# Shaping a minibinder against a DUF7079 domain protein

The starting design is a 77-residue minibinder that lays its helices 3 and 4 against a helical, largely hydrophobic stretch of a DUF7079 domain-containing protein from Hypocreales. All structures and binding outcomes here are computed, not measured.

Target: MSNTEPLTEAEKEACICLSTLFLDSEMTSAKIATMAQSLHRLRLPVQQLDNMLRHELFPILYPNLINPAGVWDGFDETDLIARVNDRRAHPQNLLQTLGNNVAWVMLRSSVMSSWARVRETLGQLDRDTSPKRPCSLALDRSSTR

Starting design: SPEVASLIREAIELFKRDREDGIAVLRRAARILKRQSDDESSTLYYILQGIIEYAENGGDVDEVIENLELFLEILEQ

The two are predicted to dock like this:
């Protein structure tokens, strides 16, 4: 069952950031790094980002993947947010579910390839910014009480 | 359409054994849908063409069958 709550501010930023995976432009290493840093700052669980990409953004944005004159410099942010909120508010019927499933199996490969690169970088950022062991833990050696 | 639903059922069984036989039956179902003029049949036609293309390009048979089962559910509403 999909989330029916309106997008939070962090979720709006995530939608905008993730939407770049659907642009008709090259996904460079610089773009991958920028996306990962932006998503890392939002503090959203990676599973939530996966679900938003697969189930909320892909159904809206996949037509750009098959359009030879597709959007290349950025989707209209206000329009994108409105469309995701509208989709959350209106349960998907079986026909829409089937259409989205078929589009997914047909078109997912380039989006998922780029997303895998972003996820790897995001995971590295989480490891690099995780709290190191405190000095008190480092001092906890065989000196017991 | 009972005729399309019957063909989708046949295709599901054929995909368990022979991809090309399953595809051939789906093409027959698509031709019937193409001749129907309502919006839902037009949408189903394009979806079925997507399933056919996925199957023709070596797509996972289990995903083909899963989508055909959902397709059949819609037809039988």
């Amino acid at each position: 069952m999909s989330n029916t709550e309106p997008l939070t501010e962090a979720e709006k930023e995530a939608c905008i950031c993730l939407s770049t995976l659907f642009l008709d432009s090259e996904m460079t290493s610089a773009k991958i790094a920028t996306m990962a840093q932006s998503l890392h700052r939002l503090r959203l669980p990676v599973q939530q980002l996966d679900n938003m990409l697969r189930h909320e953004l892909f159904p809206i944005l996949y037509p750009n993947l098959i359009n030879p004159a597709g959007v290349w410099d950025g989707f209209d942010e206000t329009d994108l947010i409105a469309r995701v909120n509208d989709r959350r508010a209106h349960p998907q019927n079986l026909l829409q579910t089937l259409g989205n499933n078929v589009a997914w199996v047909m078109l997912r490969s380039s989006v998922m390839s780029s997303w895998a690169r972003v996820r790897e970088t995001l995971g590295q950022l989480d490891r690099d910014t995780s709290p190191k062991r405190p000095c008190s833990l480092a001092l906890d050696r065989s000196s017991t009480r | 359409s009972p005729e399309v639903a019957s063909l989708i059922r046949e295709a599901i069984e054929l995909f368990k054994r022979d991809r090309e036989d399953g595809i051939a039956v789906l093409r027959r179902a698509a031709r019937i849908l193409k001749r129907q003029s309502d919006d839902e049949s037009s949408t189903l036609y394009y979806i079925l063409q997507g399933i056919i293309e996925y199957a023709e390009n070596g797509g996972d048979v289990d995903e083909v069958i899963e989508n055909l089962e959902l397709f059949l559910e819609i037809l039988e509403q």

From binder helix 3, Thr43 and Leu44 meet target Leu95, Ile47 and Ile51 reach Val102, and Glu53 and Tyr54 cover Met106. From helix 4, Asn67, Leu70, Phe71 and Ile74 surround target Leu98, Glu73 touches Leu94, and Glu63 forms a salt bridge with Arg108. Throughout, residues numbered 94 and above are the target's, and the rest are the binder's.

## Round 1

Would E63K/F71L be considered an affinity-maturing change?

No, predicted affinity erodes sharply, and no reliable binding pose emerges. Lys63 would put a positive charge where glutamate pairs with target Arg108, while Leu71 offers Leu98 a smaller side chain. Either could be responsible.

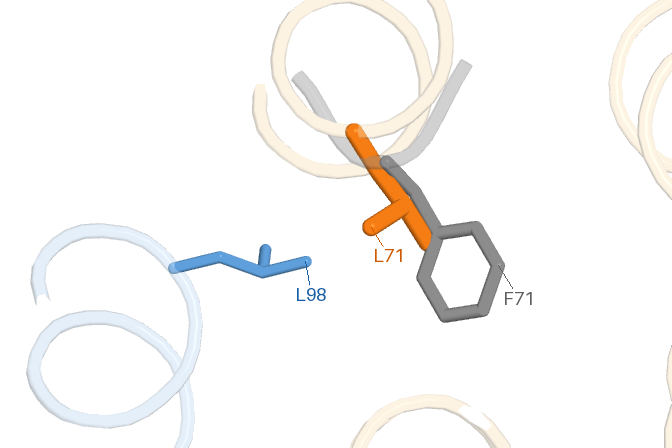
F71L, overlaid on the earlier pose near target Leu98, with the old side chain gray, the new one orange and the target blue. Here and below, any dashes link polar atoms that lie close in one sampled model; some don't hold up in repeat predictions, and the text doesn't count them.

## Round 2

Does I74L/Q77H help or hurt?

It hurts predicted binding badly. Leu74 keeps target Leu94 and Leu95 but misses Leu98, and His77 loses glutamine's faint touch on Leu94. The Leu44–Leu95 and Ile47–Gly99 contacts also go, and a new Asn67–Asn101 hydrogen bond evidently does not compensate.

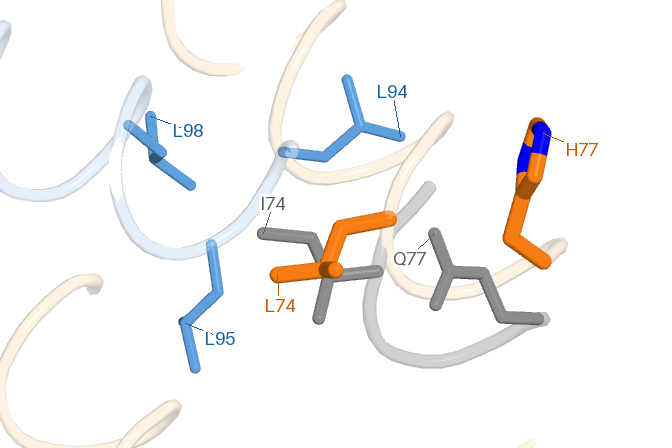
I74L/Q77H beside target Leu94, Leu95 and Leu98.

## Round 3

Is F71S/I74L a gain, a loss or a wash?

A large predicted loss, with no dependable pose. Both original residues touch target Leu98, so replacing a ring with small, polar serine while reshaping position 74 plausibly leaves that leucine poorly covered.

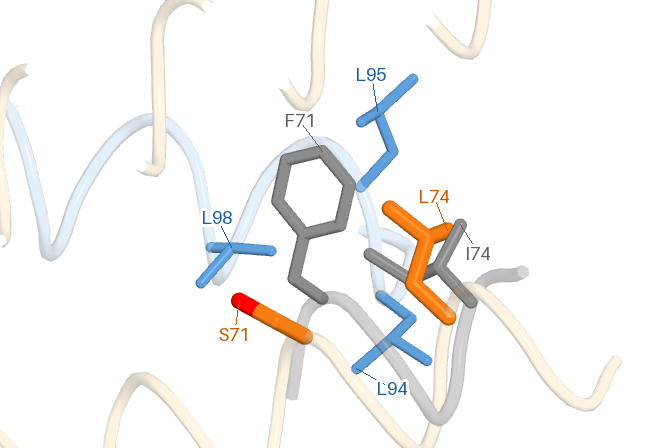
F71S/I74L near target Leu94, Leu95 and Leu98.

## Round 4

Would N67H/F71K mature affinity?

No, predicted affinity falls steeply, and the binder's placement becomes uncertain. Asn67 touches target Leu98 and Val102, and Phe71 touches Leu98. Charged lysine seems ill suited to this greasy surface, though histidine may share the blame.

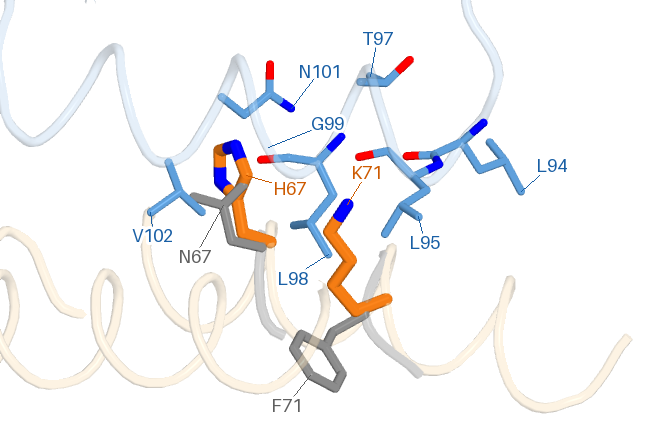
N67H/F71K, overlaid on the earlier pose around target Leu98, Asn101 and Val102.

## Round 5

Does Y54F help or hurt?

It helps predicted binding and becomes the best design so far. Both rings rest against target Val105 and Met106, so the contacts alone do not explain the gain. These nonpolar neighbors may favor a ring without a hydroxyl to desolvate.

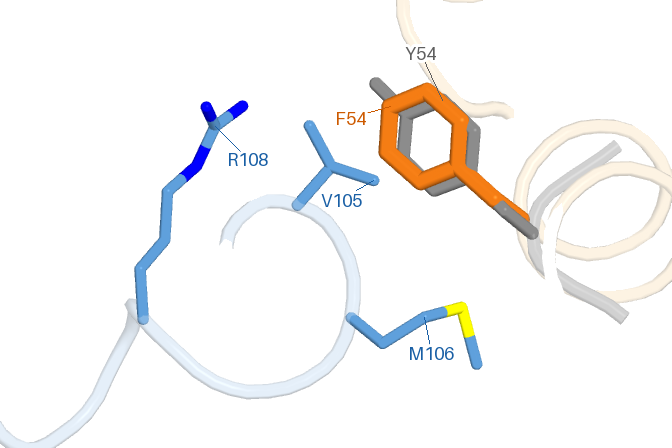
Y54F beside target Val105, Met106 and Arg108.

## Round 6

Is T43Q/N67L a gain, a loss or a wash?

A predicted gain, and both mutations join Y54F in the best design so far. Gln43 meets target Leu95 as threonine does. In the Y54F design, Asn67 contacts only Leu98, whereas Leu67 also reaches Asn101 and Val102. Broader nonpolar contact is a plausible cause, though the two mutations are not separated here.

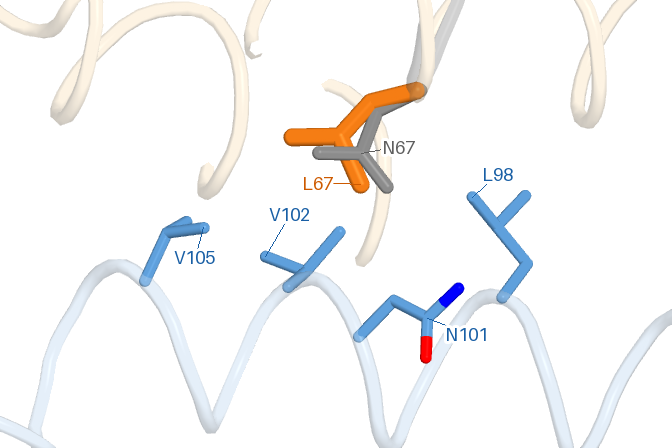
N67L among target Leu98, Asn101, Val102 and Val105.

## Round 7

Would I74W count as affinity maturation?

No, predicted affinity erodes. Despite its size, tryptophan retains target Leu94 and Leu95 but loses Leu98, just as leucine does in round 2. Isoleucine's shape seems to matter more than bulk.

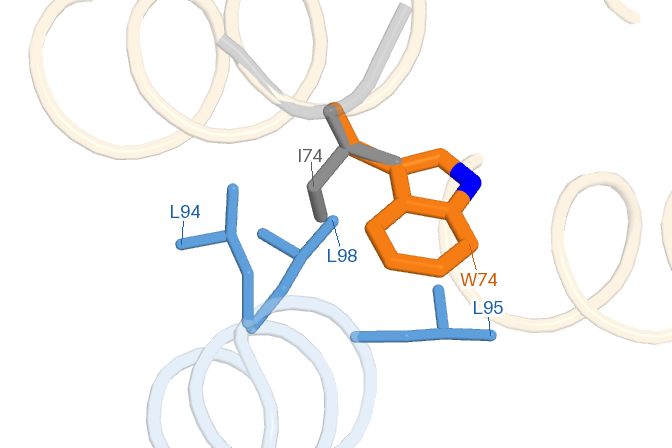
I74W beside target Leu94, Leu95 and Leu98.

## Round 8

Does L67S help or hurt?

It hurts greatly in the prediction. Serine holds target Val102 but gives up Leu98 and Asn101. The interface also rearranges: Glu40–Leu95, Ile47–Val102 and Glu63–Val105 contacts appear, while Glu53–Met106, Phe54–Val105 and the salt bridge vanish. Leucine appears to steady the whole pose.

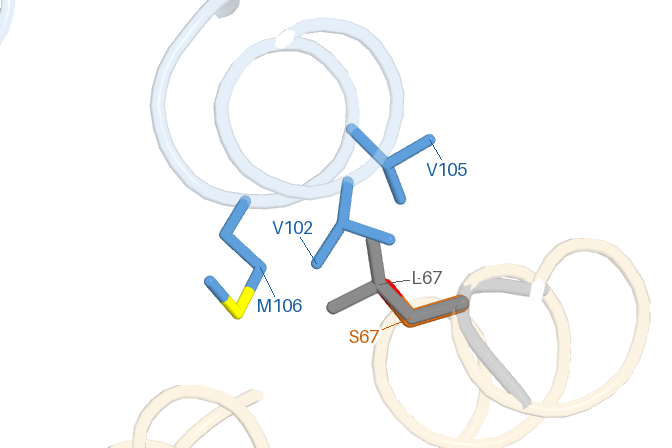
L67S near target Val102, Val105 and Met106, with the old binder overlaid on the new pose.

## Round 9

Is L44I/F54H a gain, a loss or a wash?

A predicted loss. Ile44 only grazes target Leu95, and the more polar His54 keeps Val105 but drops Met106. Although Leu67 picks up Val105, helix 3 loosens at both mutated sites, and either could explain the decline.

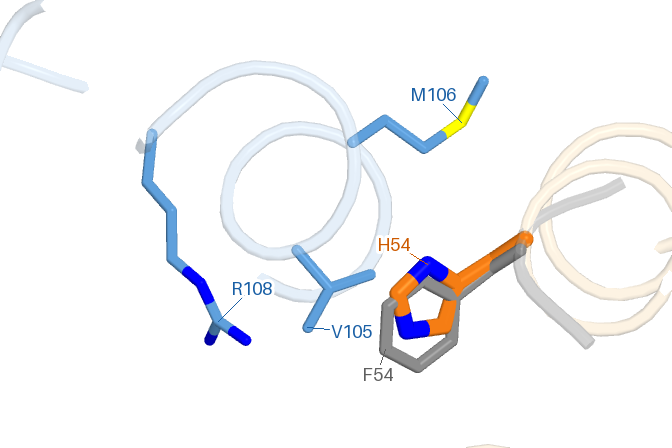
F54H beside target Val105, Met106 and Arg108.

## Round 10

Would E53F/L70N be an affinity-maturing change?

No, modeled affinity declines. Phe53 meets target Met106 as glutamate does, while Asn70 loses Thr97 and merely brushes Leu98. Lost hydrophobic cover at position 70 is the likelier cause, though it is not isolated.

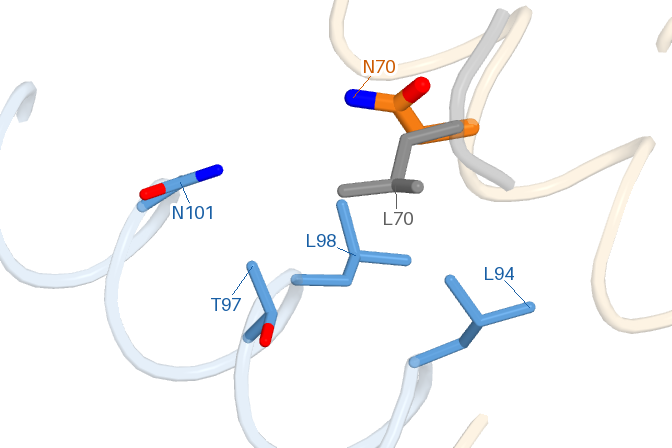
L70N near target Leu94, Thr97, Leu98 and Asn101.

## Round 11

Does E73Q help or hurt?

Neither: predicted binding is about the same, and Glu73 stays. Both side chains lie against target Leu94, suggesting that this contact does not depend on the charge.

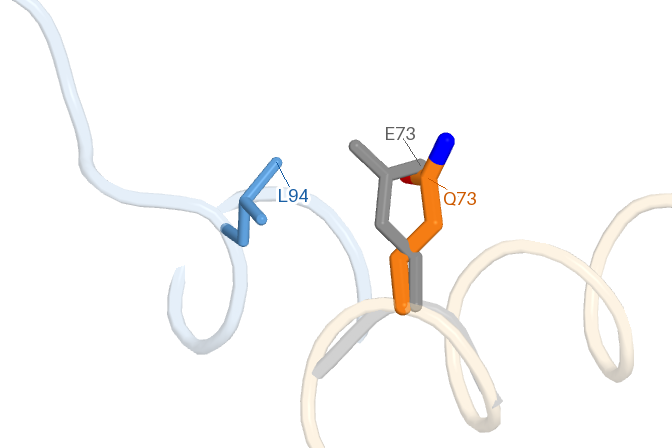
E73Q beside target Leu94.

## Round 12

Is I47Y/E63W a gain, a loss or a wash?

A predicted loss. Tyr47 adds target Leu95 to isoleucine's contacts with Leu98 and Gly99, and Leu67 gains Val105. Trp63 leans on Val105 and Arg108 but cannot form the salt bridge. The added contact may not repay the lost charge pair, or the larger rings may fit awkwardly.

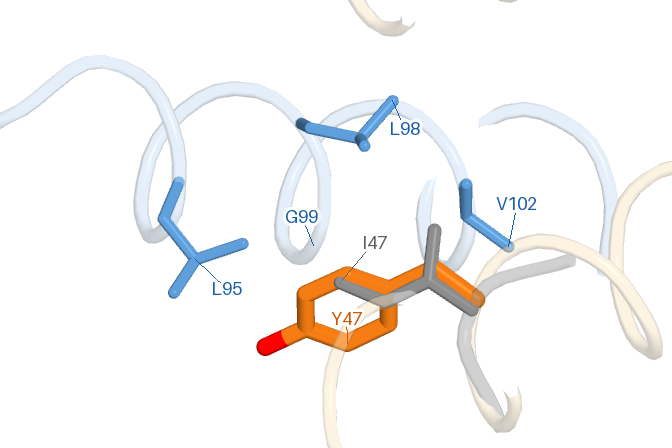
I47Y among target Leu95, Leu98, Gly99 and Val102.

## Round 13

Would L67T/L70R mature affinity?

No, predicted affinity drops heavily, with no trustworthy pose. Two leucines that together cover target Thr97, Leu98, Asn101 and Val102 become a small polar residue and a charged one, probably dismantling the hydrophobic center of the interface.

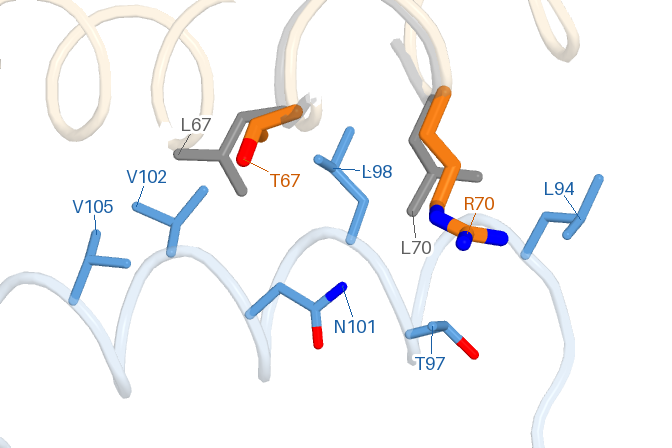
L67T/L70R, overlaid on the earlier pose around target Thr97, Leu98, Asn101 and Val102.

## Round 14

Does I47V help or hurt?

Neither, by prediction, so Ile47 remains. The shorter valine lets go of target Gly99 but keeps Leu98, which suggests that the Gly99 contact is dispensable.

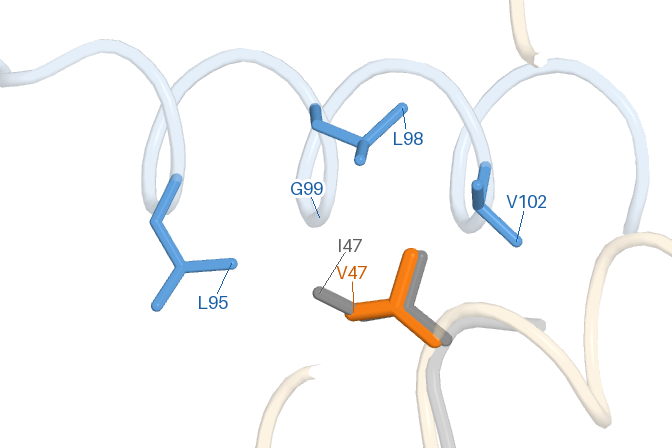
I47V near target Leu95, Leu98, Gly99 and Val102.

## Round 15

Is G50S/L67F a gain, a loss or a wash?

A predicted loss. Ser50, like glycine, only skims target Val102 and Met106. Phe67 keeps leucine's partners and adds Val105, while Leu70 gains Leu94. These contacts do not explain the result, though either larger side chain could cause crowding.

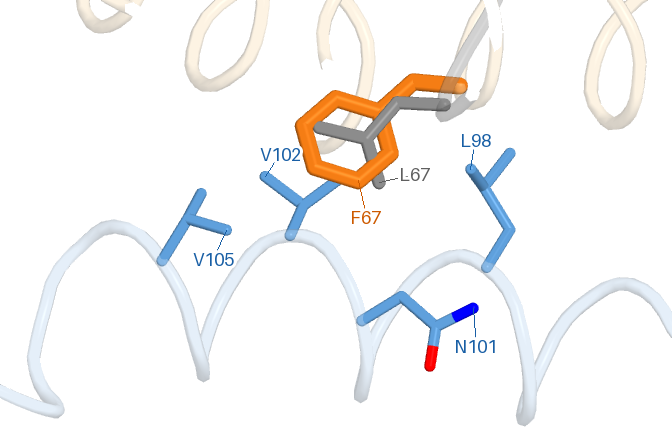
L67F among target Leu98, Asn101, Val102 and Val105.

## Round 16

Would I47K/L67N count as affinity maturation?

No, expected affinity erodes. Lys47 keeps target Leu98 and Gly99 and adds Leu95, but brings a charge to a nonpolar patch. Asn67 makes only glancing contact with Leu98, Asn101, Val102 and Val105. Both mutations plausibly weaken hydrophobic packing.

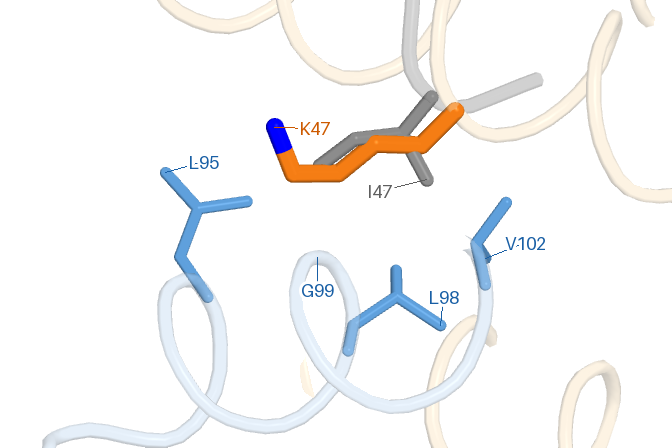
I47K among target Leu95, Leu98, Gly99 and Val102.

## Round 17

Does L67I help or hurt?

It hurts predicted binding. Isoleucine trades target Leu98, Asn101 and Val102 for Val105 alone. Since it matches leucine in size and is similarly hydrophobic, branching closer to the backbone is the likely problem.

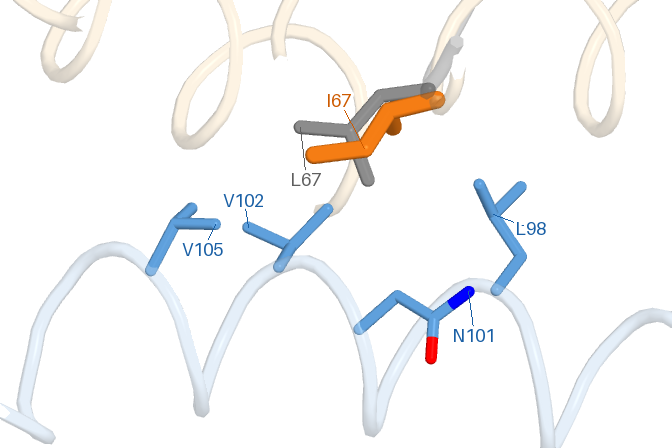
L67I near target Leu98, Asn101, Val102 and Val105.

## Round 18

Is Q43Y/L67Y a gain, a loss or a wash?

A large predicted loss, and the complex cannot be modeled with confidence. Bulky tyrosines replace both the glutamine at target Leu95 and the leucine between Leu98, Asn101 and Val102. Crowding is plausible at either site.

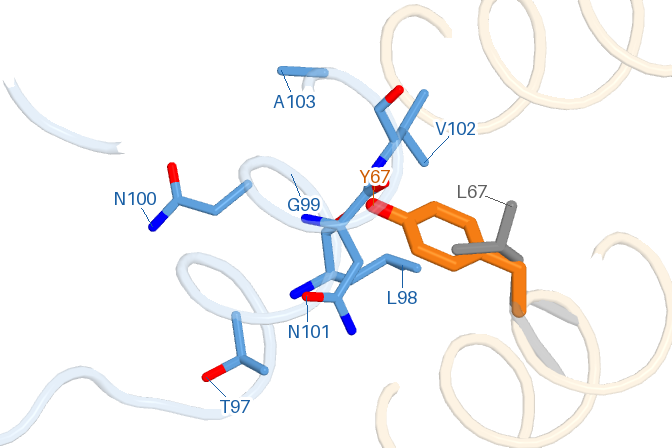
L67Y, overlaid on the earlier pose around target Leu98, Asn101 and Val102.

## Round 19

Would E63D be considered an affinity-maturing change?

No, predicted affinity falls. Aspartate preserves the salt bridge to target Arg108 and adds contact with Val105, so the contacts leave the decline unexplained. Its shorter reach, or its weaker preference for helices, may be the cost.

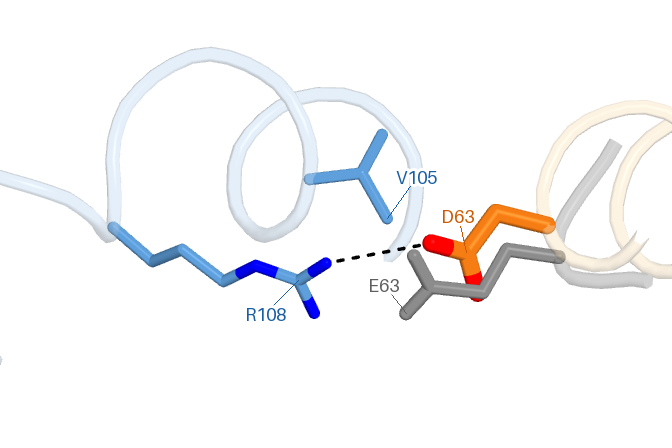
E63D beside target Val105 and Arg108.

## What this target wants

The best design overall comes from round 6 and carries T43Q/Y54F/N67L. It is predicted to bind far better than the start, with a confidently modeled interface.

Final design: SPEVASLIREAIELFKRDREDGIAVLRRAARILKRQSDDESSQLYYILQGIIEFAENGGDVDEVIELLELFLEILEQ

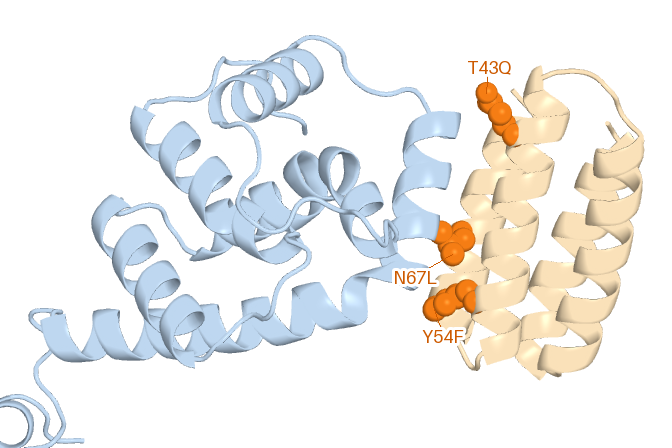
The final complex, with the target pale blue, the binder pale orange and the side chains changed by T43Q/Y54F/N67L as orange spheres.

The predictions favor a closely fitted hydrophobic surface around target Leu98, built from binder Ile47, Leu67, Leu70, Phe71 and Ile74. Shape appears especially important for leucine at 67 and isoleucine at 74. The case for Leu70 and Phe71 is less direct, because they change only alongside other mutations.

Toward one end of the site, the predictions favor Phe54 against target Val105 and Met106, with Glu63 pairing with Arg108. At the other, Gln43 and Leu44 cover Leu95, though neither is tested alone. Position 47 tolerates valine, and position 73 tolerates glutamine.

The predictions argue against small polar or charged residues around target Leu98, large aromatics at binder positions 67 and 74, and shortening or replacing the glutamate at 63. Extra contacts alone do not ensure better predicted binding.